# An antibody Fv against a penicillin-binding C-terminal domain-containing protein

The target, a penicillin-binding C-terminal domain-containing protein from unclassified Elusimicrobiota, had the sequence: MARNKMKSTTTFEEREIPCHRLASVSIEYPRNGETITHPSYTVQISAIPEAIGVEISIDGGEWLACRESLGLWWYDWERYEPGEHRLLVRISKDGGIVETSTPRRFTVILPS

The starting Fv had the sequence: VH: EVQLVESGGGLIQPGGSLRLSCVVSGFIFSSSQMSWIRQAPGKGLEWVSVITSSDNTQYADSVKGRFTISRDSSQNTLYLQMNSLRAEDTAVYYCARDNLPKPAWGQGTLVTVSS VL: DIQMTQSPSPLSASVGDRVTITCQASQDVYLVLNWYQQKPGKAPKLLIHDADTLAAGVPSRFSGSGSGTDFTFTISSLQPEDIATYYCQQSDDLPRTFGGGTKVEIK

Computed backbone of the complex, before any changes:
């Protein structure tokens, strides 16, 4: 029935304004501009359901596999330097398609 | 603060060998991704080799089998062993910390391969 | 290897001019493209990373834009101290690869 498509009804209903499209992959934590003070941190990543793998690049380094759990993707990061850091994540999809996130930037301050 | 100082360049005949050194300070060297980049006189920049934080190595096709990157974390020193040198290897060789957002480059050491 | 094609090379402009340099990658590098400045006798200096993010201490007259395969570097008002050669570099994959460089000269 056309009503199940929701949008083509004959009434005066206001069409929903399109929201910003969600990224195919994004870093949920750490937040952009966050300060981390603990010597280890678990990066939390969300990805579209079509993702068959997620990888992370820390400070321009090599792409490392993330683990999938609880509908999210995770990377356990430790032994990092204090100061500014930048993360990228990317997904792989069926057919070898790869999509890379925008950069996530944050700062580490470690106790001396 | 971050410092990278290359040495070991010089004049060598084709077929010869040289080992370049890069002494570093001001960052955690043992886990840093490090690269060698070269620039022939009057030419552009060419990536040569990388050693990753997990000590994996990669090389440009033009130097594969002839050059070896390595490090000695106890000496804070990165090396480039260059064997079977050719005239086209003539360049200033830069040691670099391959980091974003904060790369760091040394001032370079000149290698001249000439008869 | 990802080939980087940079234009123009060389470029002449007057002080105060807007300068634009382009860089094309042979495959998608997403946002993972950097711009370096090299003055004679010096090591390259990072100006812009990740297509559009200024490195610390870099004047705001420098900017970058683009994604995928097509990237643009701009100097909004050329200054005499900006005489240098500019290189794009992709860092999406190994080996890292550089554009051929653009030497910027004052007319």
């Amino acid at each position: 029935m056309a009503r199940n498509k929701m949008k083509s009804t004959t009434t005066f209903e206001e069409r929903e304004i399109p929201c910003h499209r969600l990224a195919s992959v994004s870093i949920e934590y750490p937040r952009n501009g966050e300060t981390i003070t603990h010597p280890s941190y678990t990066v939390q990543i969300s990805a579209i359901p079509e993702a068959i793998g997620v990888e992370i690049s820390i400070d321009g380094g090599e792409w490392l596999a993330c683990r999938e759990s609880l509908g999210l993707w995770w990377y356990d990061w430790e032994r990092y330097e204090p100061g500014e850091h930048r993360l990228l994540v990317r997904i792989s999809k069926d057919g070898g398609i790869v999509e890379t996130s925008t950069p996530r930037r944050f700062t580490v301050i470690l106790p001396s | 603060e971050v410092q990278l100082v290359e040495s070991g360049g010089g004049l060598i005949q084709p077929g010869g060998s040289l080992r370049l050194s890069c002494v570093v300070s001001g960052f955690i060297f043992s886990s840093s991704q490090m690269s060698w980049i070269r620039q022939a006189p009057g030419k552009g920049l060419e990536w040569v080799s990388v050693i990753t934080s997990s000590d994996n190595t990669q090389y440009a096709d033009s130097v594969k089998g002839r050059f070896t990157i390595s490090r000695d974390s106890s000496q804070n020193t990165l090396y480039l062993q260059m064997n079977s040198l050719r005239a086209e290897d003539t360049a200033v060789y830069y040691c670099a910390r391959d980091n974003l957002p904060k790369p760091a480059w040394g001032q370079g050491t000149l290698v001249t391969v000439s008869s | 290897d990802i080939q980087m094609t940079q234009s123009p090379s060389p470029l002449s402009a007057s002080v105060g001019d807007r300068v634009t340099i382009t860089c094309q990658a042979s495959q998608d590098v997403y946002l993972v493209l950097n711009w370096y400045q090299q003055k004679p006798g010096k090591a390259p200096k990072l100006l812009i990373h990740d297509a559009d993010t200024l490195a610390a201490g870099v004047p705001s007259r420098f900017s970058g834009s683009g994604s995928g395969t097509d990237f643009t570097f701009t100097i909004s008002s050329l200054q005499p101290e900006d005489i240098a050669t500019y290189y794009c570099q992709q860092s999406d994959d190994l080996p890292r690869t550089f554009g051929g460089g653009t030497k910027v000269e004052i007319k």

The site combined target strand residues, including Glu84 to Arg86, Arg90, Val98 to Thr100 and Arg105, with the loops at Asp59 to Trp63 and Arg79 to Glu81. Binder residues are labelled VH or VL and numbered sequentially along each chain. All structures, gains, losses and neutral effects were computational estimates, not measurements. Each step was compared with the baseline, the best design up to that point.

## CDR-H3, CDR-H1 and the neighbouring VL loops

With VH P101G and VL T53R (step 1), the Fv likely ranked far below the baseline. VH Pro101 had rested against target His85, and VL Thr53 had hydrogen-bonded to target Arg105. The variant could not be docked reliably. Glycine may have loosened CDR-H3, but the two effects were not separated.

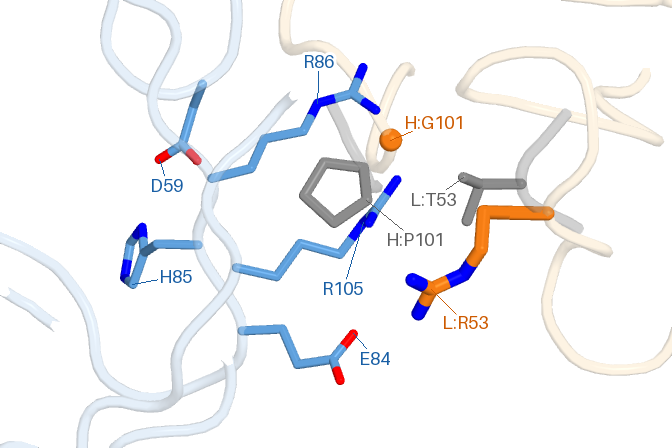
VH P101G and VL T53R near target His85 and Arg105, with old side chains in gray, new ones in orange and target residues in blue. The close-ups each come from a single predicted structure, whose polar contacts are dashed; the text counts only contacts that most of the models share.

After VH S31Y, VH L100W and VL V32M (step 2), predicted affinity held. VH Tyr31 reached target Arg79, Tyr80 and Glu81, where serine had made no lasting contact. VH Trp100 kept leucine's backbone bond to target Asp59 and spread beyond Arg86 to Glu84, His85 and Arg105. VL Met32 added target Pro103 to its Leu88 contact. The broader interface brought no net gain, and the baseline stood.

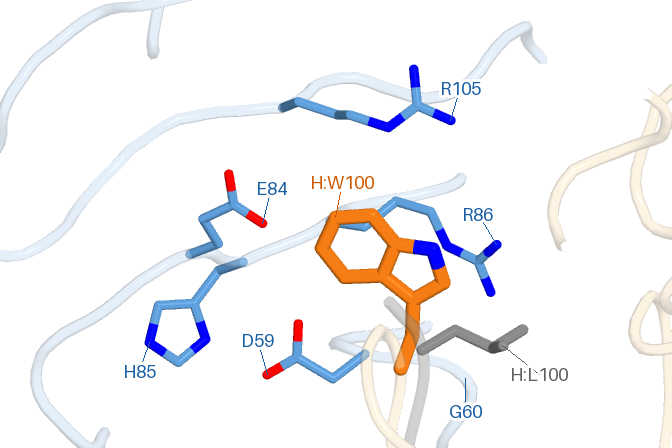
VH L100W beside target Asp59, Glu84, His85, Arg86 and Arg105.

Given VH I28P (step 3), the Fv was predicted to bind much like the baseline, which was retained. Proline still lay against target Glu81 but, lacking an amide hydrogen, gave up the backbone hydrogen bond. The bond from VL Tyr30 to the target Val98 backbone also disappeared, so neither seemed essential.

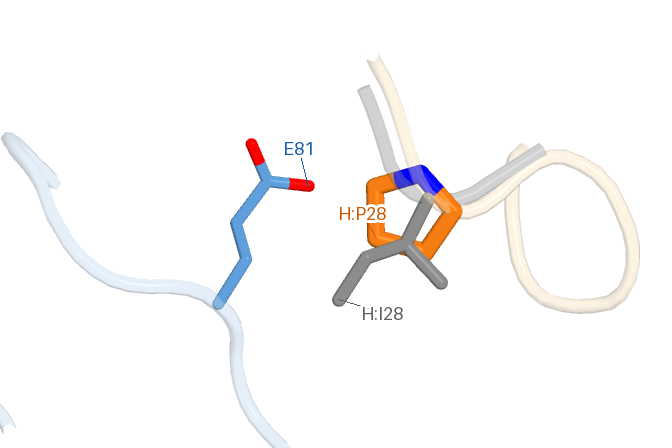
VH I28P beside target Glu81.

In the VL Y30A and VL R96I variant (step 4), predicted binding was far weaker, and no dependable pose emerged. VL Tyr30 had covered target Val98 to Thr100, while VL Arg96 had hydrogen-bonded to the target Gly60 backbone. Alanine offers little surface and isoleucine no side-chain donor, so either could have been responsible. Both were discarded.

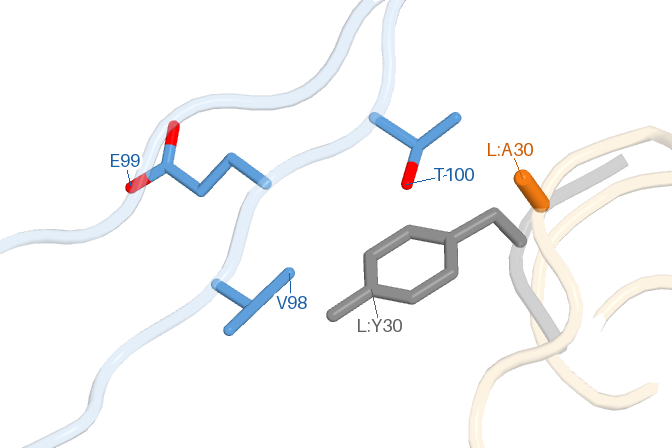
VL Y30A, laid onto the earlier pose, near target Val98, Glu99 and Thr100.

## The VH face around target Asp59 and Glu62

With VH S31Y, VH T52S and VH Q58Y (step 5), the Fv likely ranked above the baseline and replaced it. VH Tyr31 settled against target Arg79 and Tyr80, and the VH Ser30 backbone bonded to Arg79. VH Thr52 had only leaned on target Glu62, and VH Gln58 had held no stable contact. Now VH Ser52, Tyr58 and Asn56 all hydrogen-bonded to Glu62. Neutral donors plausibly suited this carboxylate, although no single substitution could be credited.

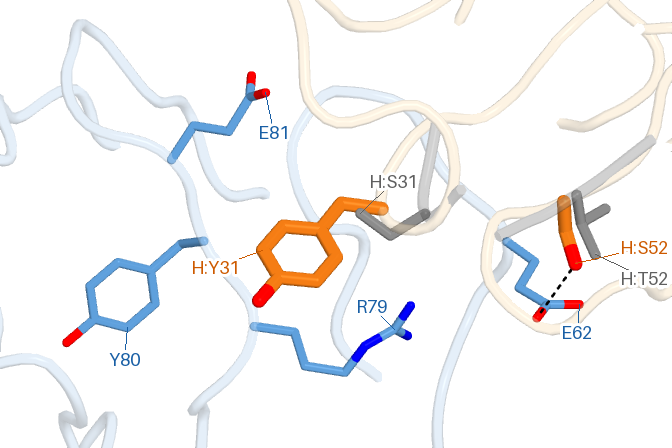
VH T52S and VH S31Y near target Glu62, Arg79, Tyr80 and Glu81.

As a result of VH L100W alone (step 6), predicted affinity fell sharply, and the baseline was kept. Leucine had made a backbone bond with target Asp59, whereas the tryptophan variant had no reliable placement. The same ring had fitted in step 2, so bulk alone did not explain the loss.

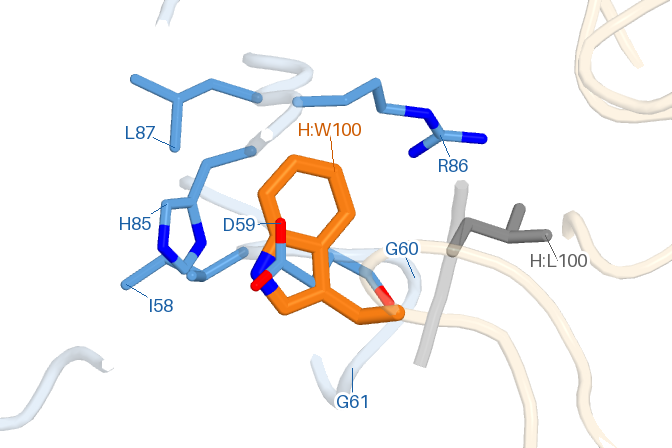
VH L100W, laid onto the earlier pose, near target Asp59, His85 and Arg86.

## CDR-L3 at target Trp63 and Arg90

Carrying VL D92Y (step 7), the Fv was predicted to bind far more tightly and became the baseline. Aspartate had offered only a backbone hydrogen bond to target Trp63. Tyrosine preserved it, packed against target Trp63 and Thr100, and hydrogen-bonded to Arg90 and Thr100. VH Asn99 also gained a bond to the target Asp59 backbone, while VL Val32 left target Leu88. A ring with a polar tip apparently suited this mixed aromatic and polar patch.

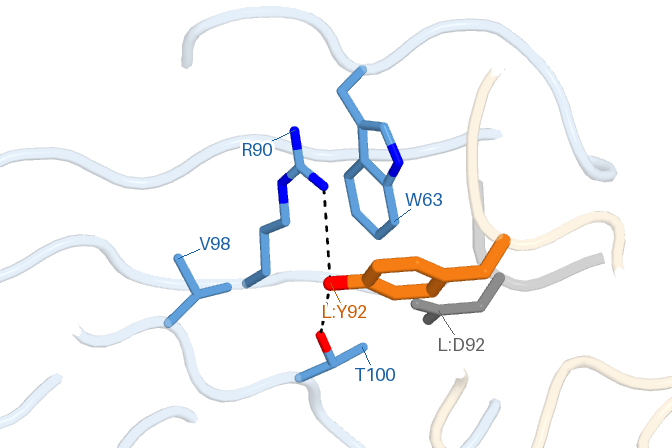
VL D92Y among target Trp63, Arg90, Val98 and Thr100.

In the VL D93N variant (step 8), modelled binding was about as strong as in the baseline. Aspartate had only grazed target Trp63 and Arg90, and asparagine hydrogen-bonded to Arg90. Trading the charge for this bond gave no advantage and was not carried forward.

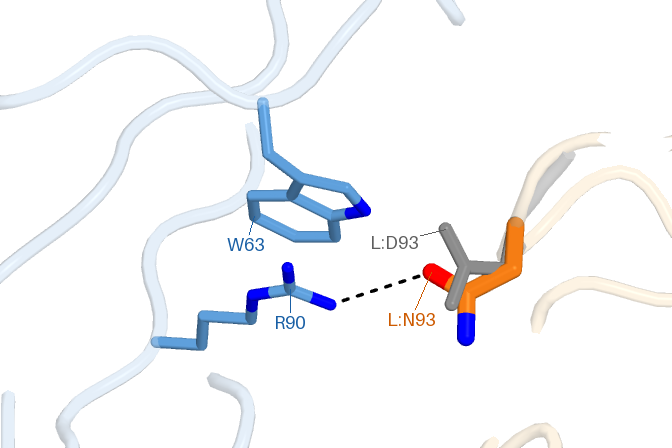
VL D93N beside target Trp63 and Arg90.

## The target strands at Arg86 and Arg105

With VH L100W and VL T53R (step 9), the Fv likely ranked above the baseline, and both were adopted. VH Trp100 kept the backbone bond to target Asp59 and again extended from Arg86 across Glu84, His85 and Arg105, whose long side chains can lie against a flat ring. VL Arg53 exchanged threonine's hydrogen bond for packing against target Arg105 despite their like charges, perhaps offset by nearby VL Asp50. Both substitutions had appeared in much poorer variants, so their value seemed to depend on context.

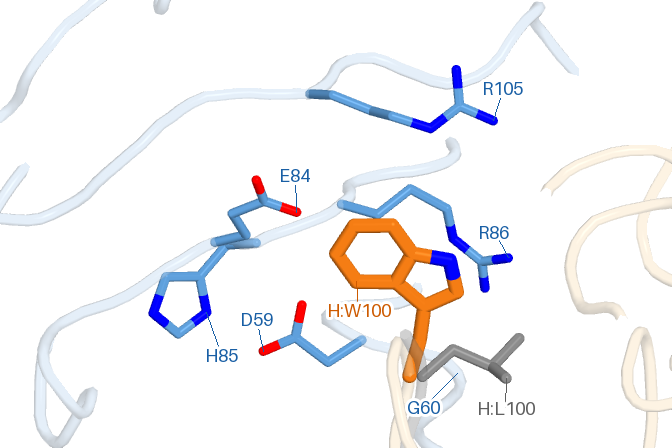
VH L100W against target Asp59, Glu84, His85, Arg86 and Arg105.

## CDR-H2 and the VL loops near target Thr100

Following VH S53G and VL Y30L (step 10), predicted affinity dropped steeply, and neither was kept. VH position 53 merely brushed target Arg79 before and after. VL Leu30 retained target Thr100 but lost tyrosine's contact with Glu99. The missing ring was a plausible cause, though glycine could also have unsettled CDR-H2.

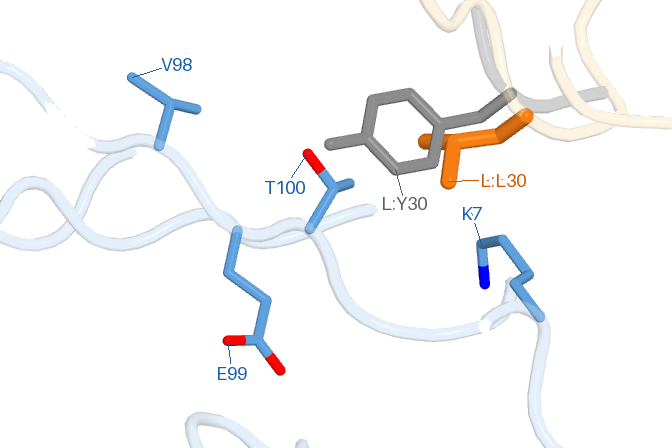
VL Y30L near target Val98, Glu99 and Thr100.

With VH Y58K and VH W100Y (step 11), the Fv was expected to bind much like the baseline, which remained. VH Lys58 lost the hydrogen bond to target Glu62 and formed no stable salt bridge in its place. VH Tyr100 covered most of tryptophan's footprint and hydrogen-bonded to target Arg105 instead of packing against it, suggesting that either ring could serve.

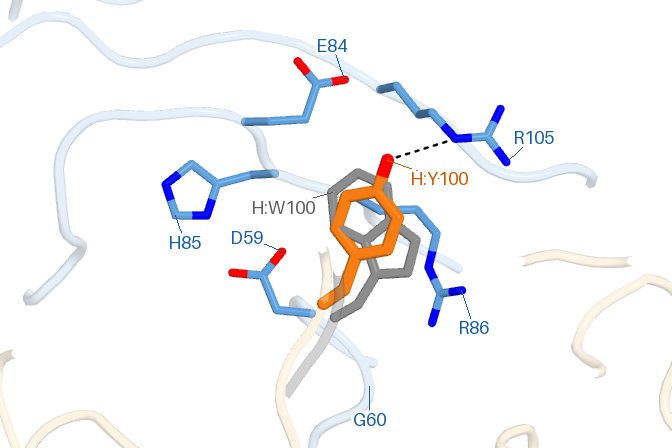
VH W100Y against target Asp59, Glu84, His85, Arg86 and Arg105.

In the VH Y58Q and VL Y92R variant (step 12), computed binding was weaker, and the pair was dropped. VH Gln58 did not hold target Glu62. VL Arg92 scarcely reached target Trp63 and lost tyrosine's hydrogen bonds and Thr100 packing. Contacts from VH Gln33 to target Glu62 and from VL Tyr30 to target Glu99 also lapsed. Since step 11 had tolerated losing VH Tyr58, VL Y92R was the likelier cause.

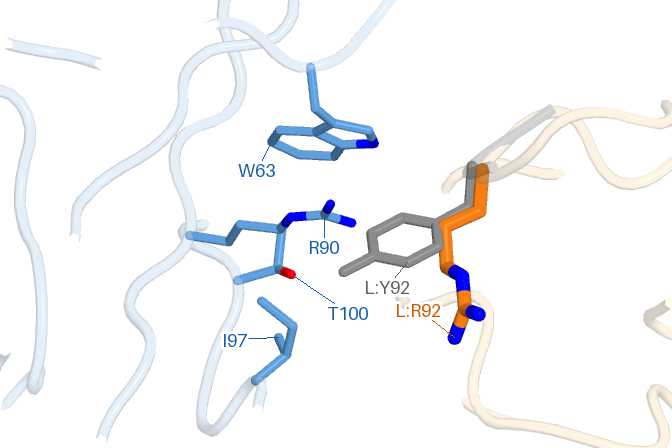
VL Y92R near target Trp63, Arg90 and Thr100.

With VL Y30R and VL R96Y (step 13), the Fv likely ranked below the baseline and was set aside. VL Arg30 kept target Thr100 but, despite its opposite charge, lost Glu99. VL Tyr96 preserved the bond to the target Gly60 backbone, yet VH Gln33 and Asn99 lost their bonds to that loop. Either substitution may have disturbed the fit.

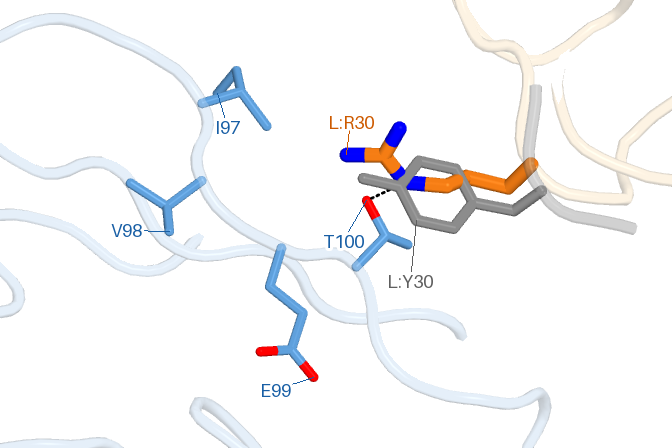
VL Y30R near target Val98, Glu99 and Thr100.

## Beside target Arg79, Arg90 and Glu62

After VH F27L and VL D93E (step 14), predicted affinity held, leaving the baseline unchanged. VH position 27 stayed marginal to target Glu81. VL Asp93 formed a salt bridge with target Arg90 in this baseline, and the longer glutamate reproduced it. VH Asn99 lost its bond to target Asp59 without evident cost.

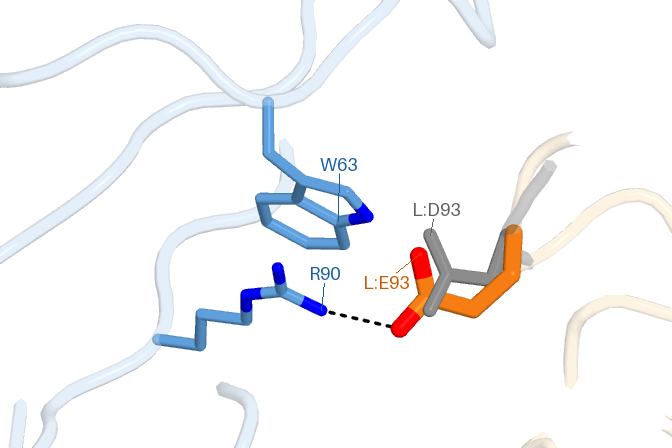
VL D93E beside target Trp63 and Arg90.

Given VH S30E and VH S52Y (step 15), the Fv was predicted to bind about as tightly as the baseline, and neither was adopted. VH Glu30 lost the backbone bond to target Arg79 and gained no salt bridge. VH Tyr52 traded serine's hydrogen bond with target Glu62 for broader packing over Gly61 and Glu62, which may have compensated.

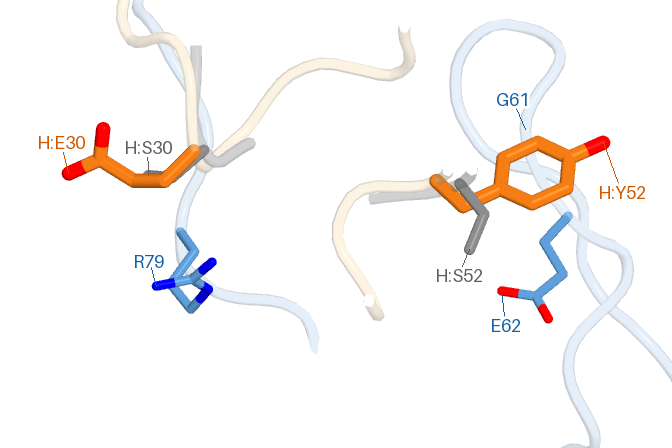
VH S52Y and VH S30E, with the old binder laid onto the new pose, near target Gly61, Glu62 and Arg79.

## The resulting interface

The best design came from step 9 and carried VH S31Y, T52S, Q58Y and L100W with VL T53R and D92Y. Its modelled interface was confident, and it was predicted to bind far better than the starting Fv.

Its sequence was: VH: EVQLVESGGGLIQPGGSLRLSCVVSGFIFSYSQMSWIRQAPGKGLEWVSVISSSDNTYYADSVKGRFTISRDSSQNTLYLQMNSLRAEDTAVYYCARDNWPKPAWGQGTLVTVSS VL: DIQMTQSPSPLSASVGDRVTITCQASQDVYLVLNWYQQKPGKAPKLLIHDADRLAAGVPSRFSGSGSGTDFTFTISSLQPEDIATYYCQQSYDLPRTFGGGTKVEIK

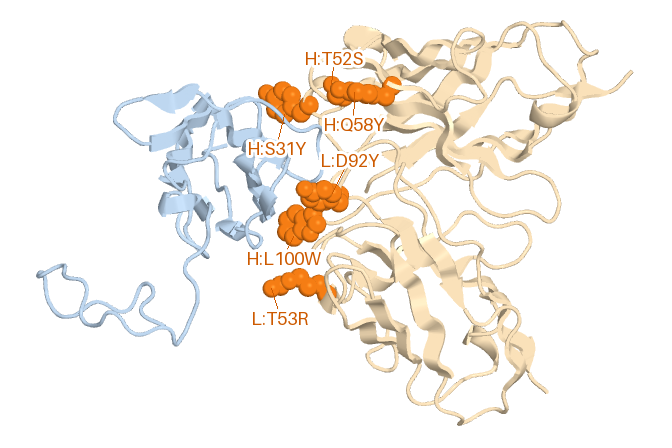
The final complex, with the target in pale blue, the binder in pale orange and side chains that differ from the start as orange spheres.

The predictions most clearly favored tyrosine at VL 92, against target Trp63 and Thr100, the only substitution to improve a design by itself. They also favored keeping VL Tyr30 over target Glu99 and Thr100, since every variant lacking it fared worse, although each carried a second change. Tryptophan or tyrosine at VH 100 suited the surface around target Arg86 in a background containing VL Tyr92 and Arg53.

Around these rings, the favored design placed VH Tyr31 against target Arg79 and Tyr80, and neutral donors at VH 52, 56 and 58 around target Glu62, though the bonds from 52 and 58 each appeared replaceable. VL Arg96 bonded to the target Gly60 backbone, VL Asp50 paired with target Arg86 and Arg105, and VL 93 tolerated an acid or an amide near target Arg90.

The predictions argued against replacing VL Tyr30 or Tyr92 with non-aromatic residues and, less certainly, against glycine at VH 53 or 101. They gave no support to adding a charge merely because an opposite one lay nearby, or to assuming that a substitution would behave alike in every background.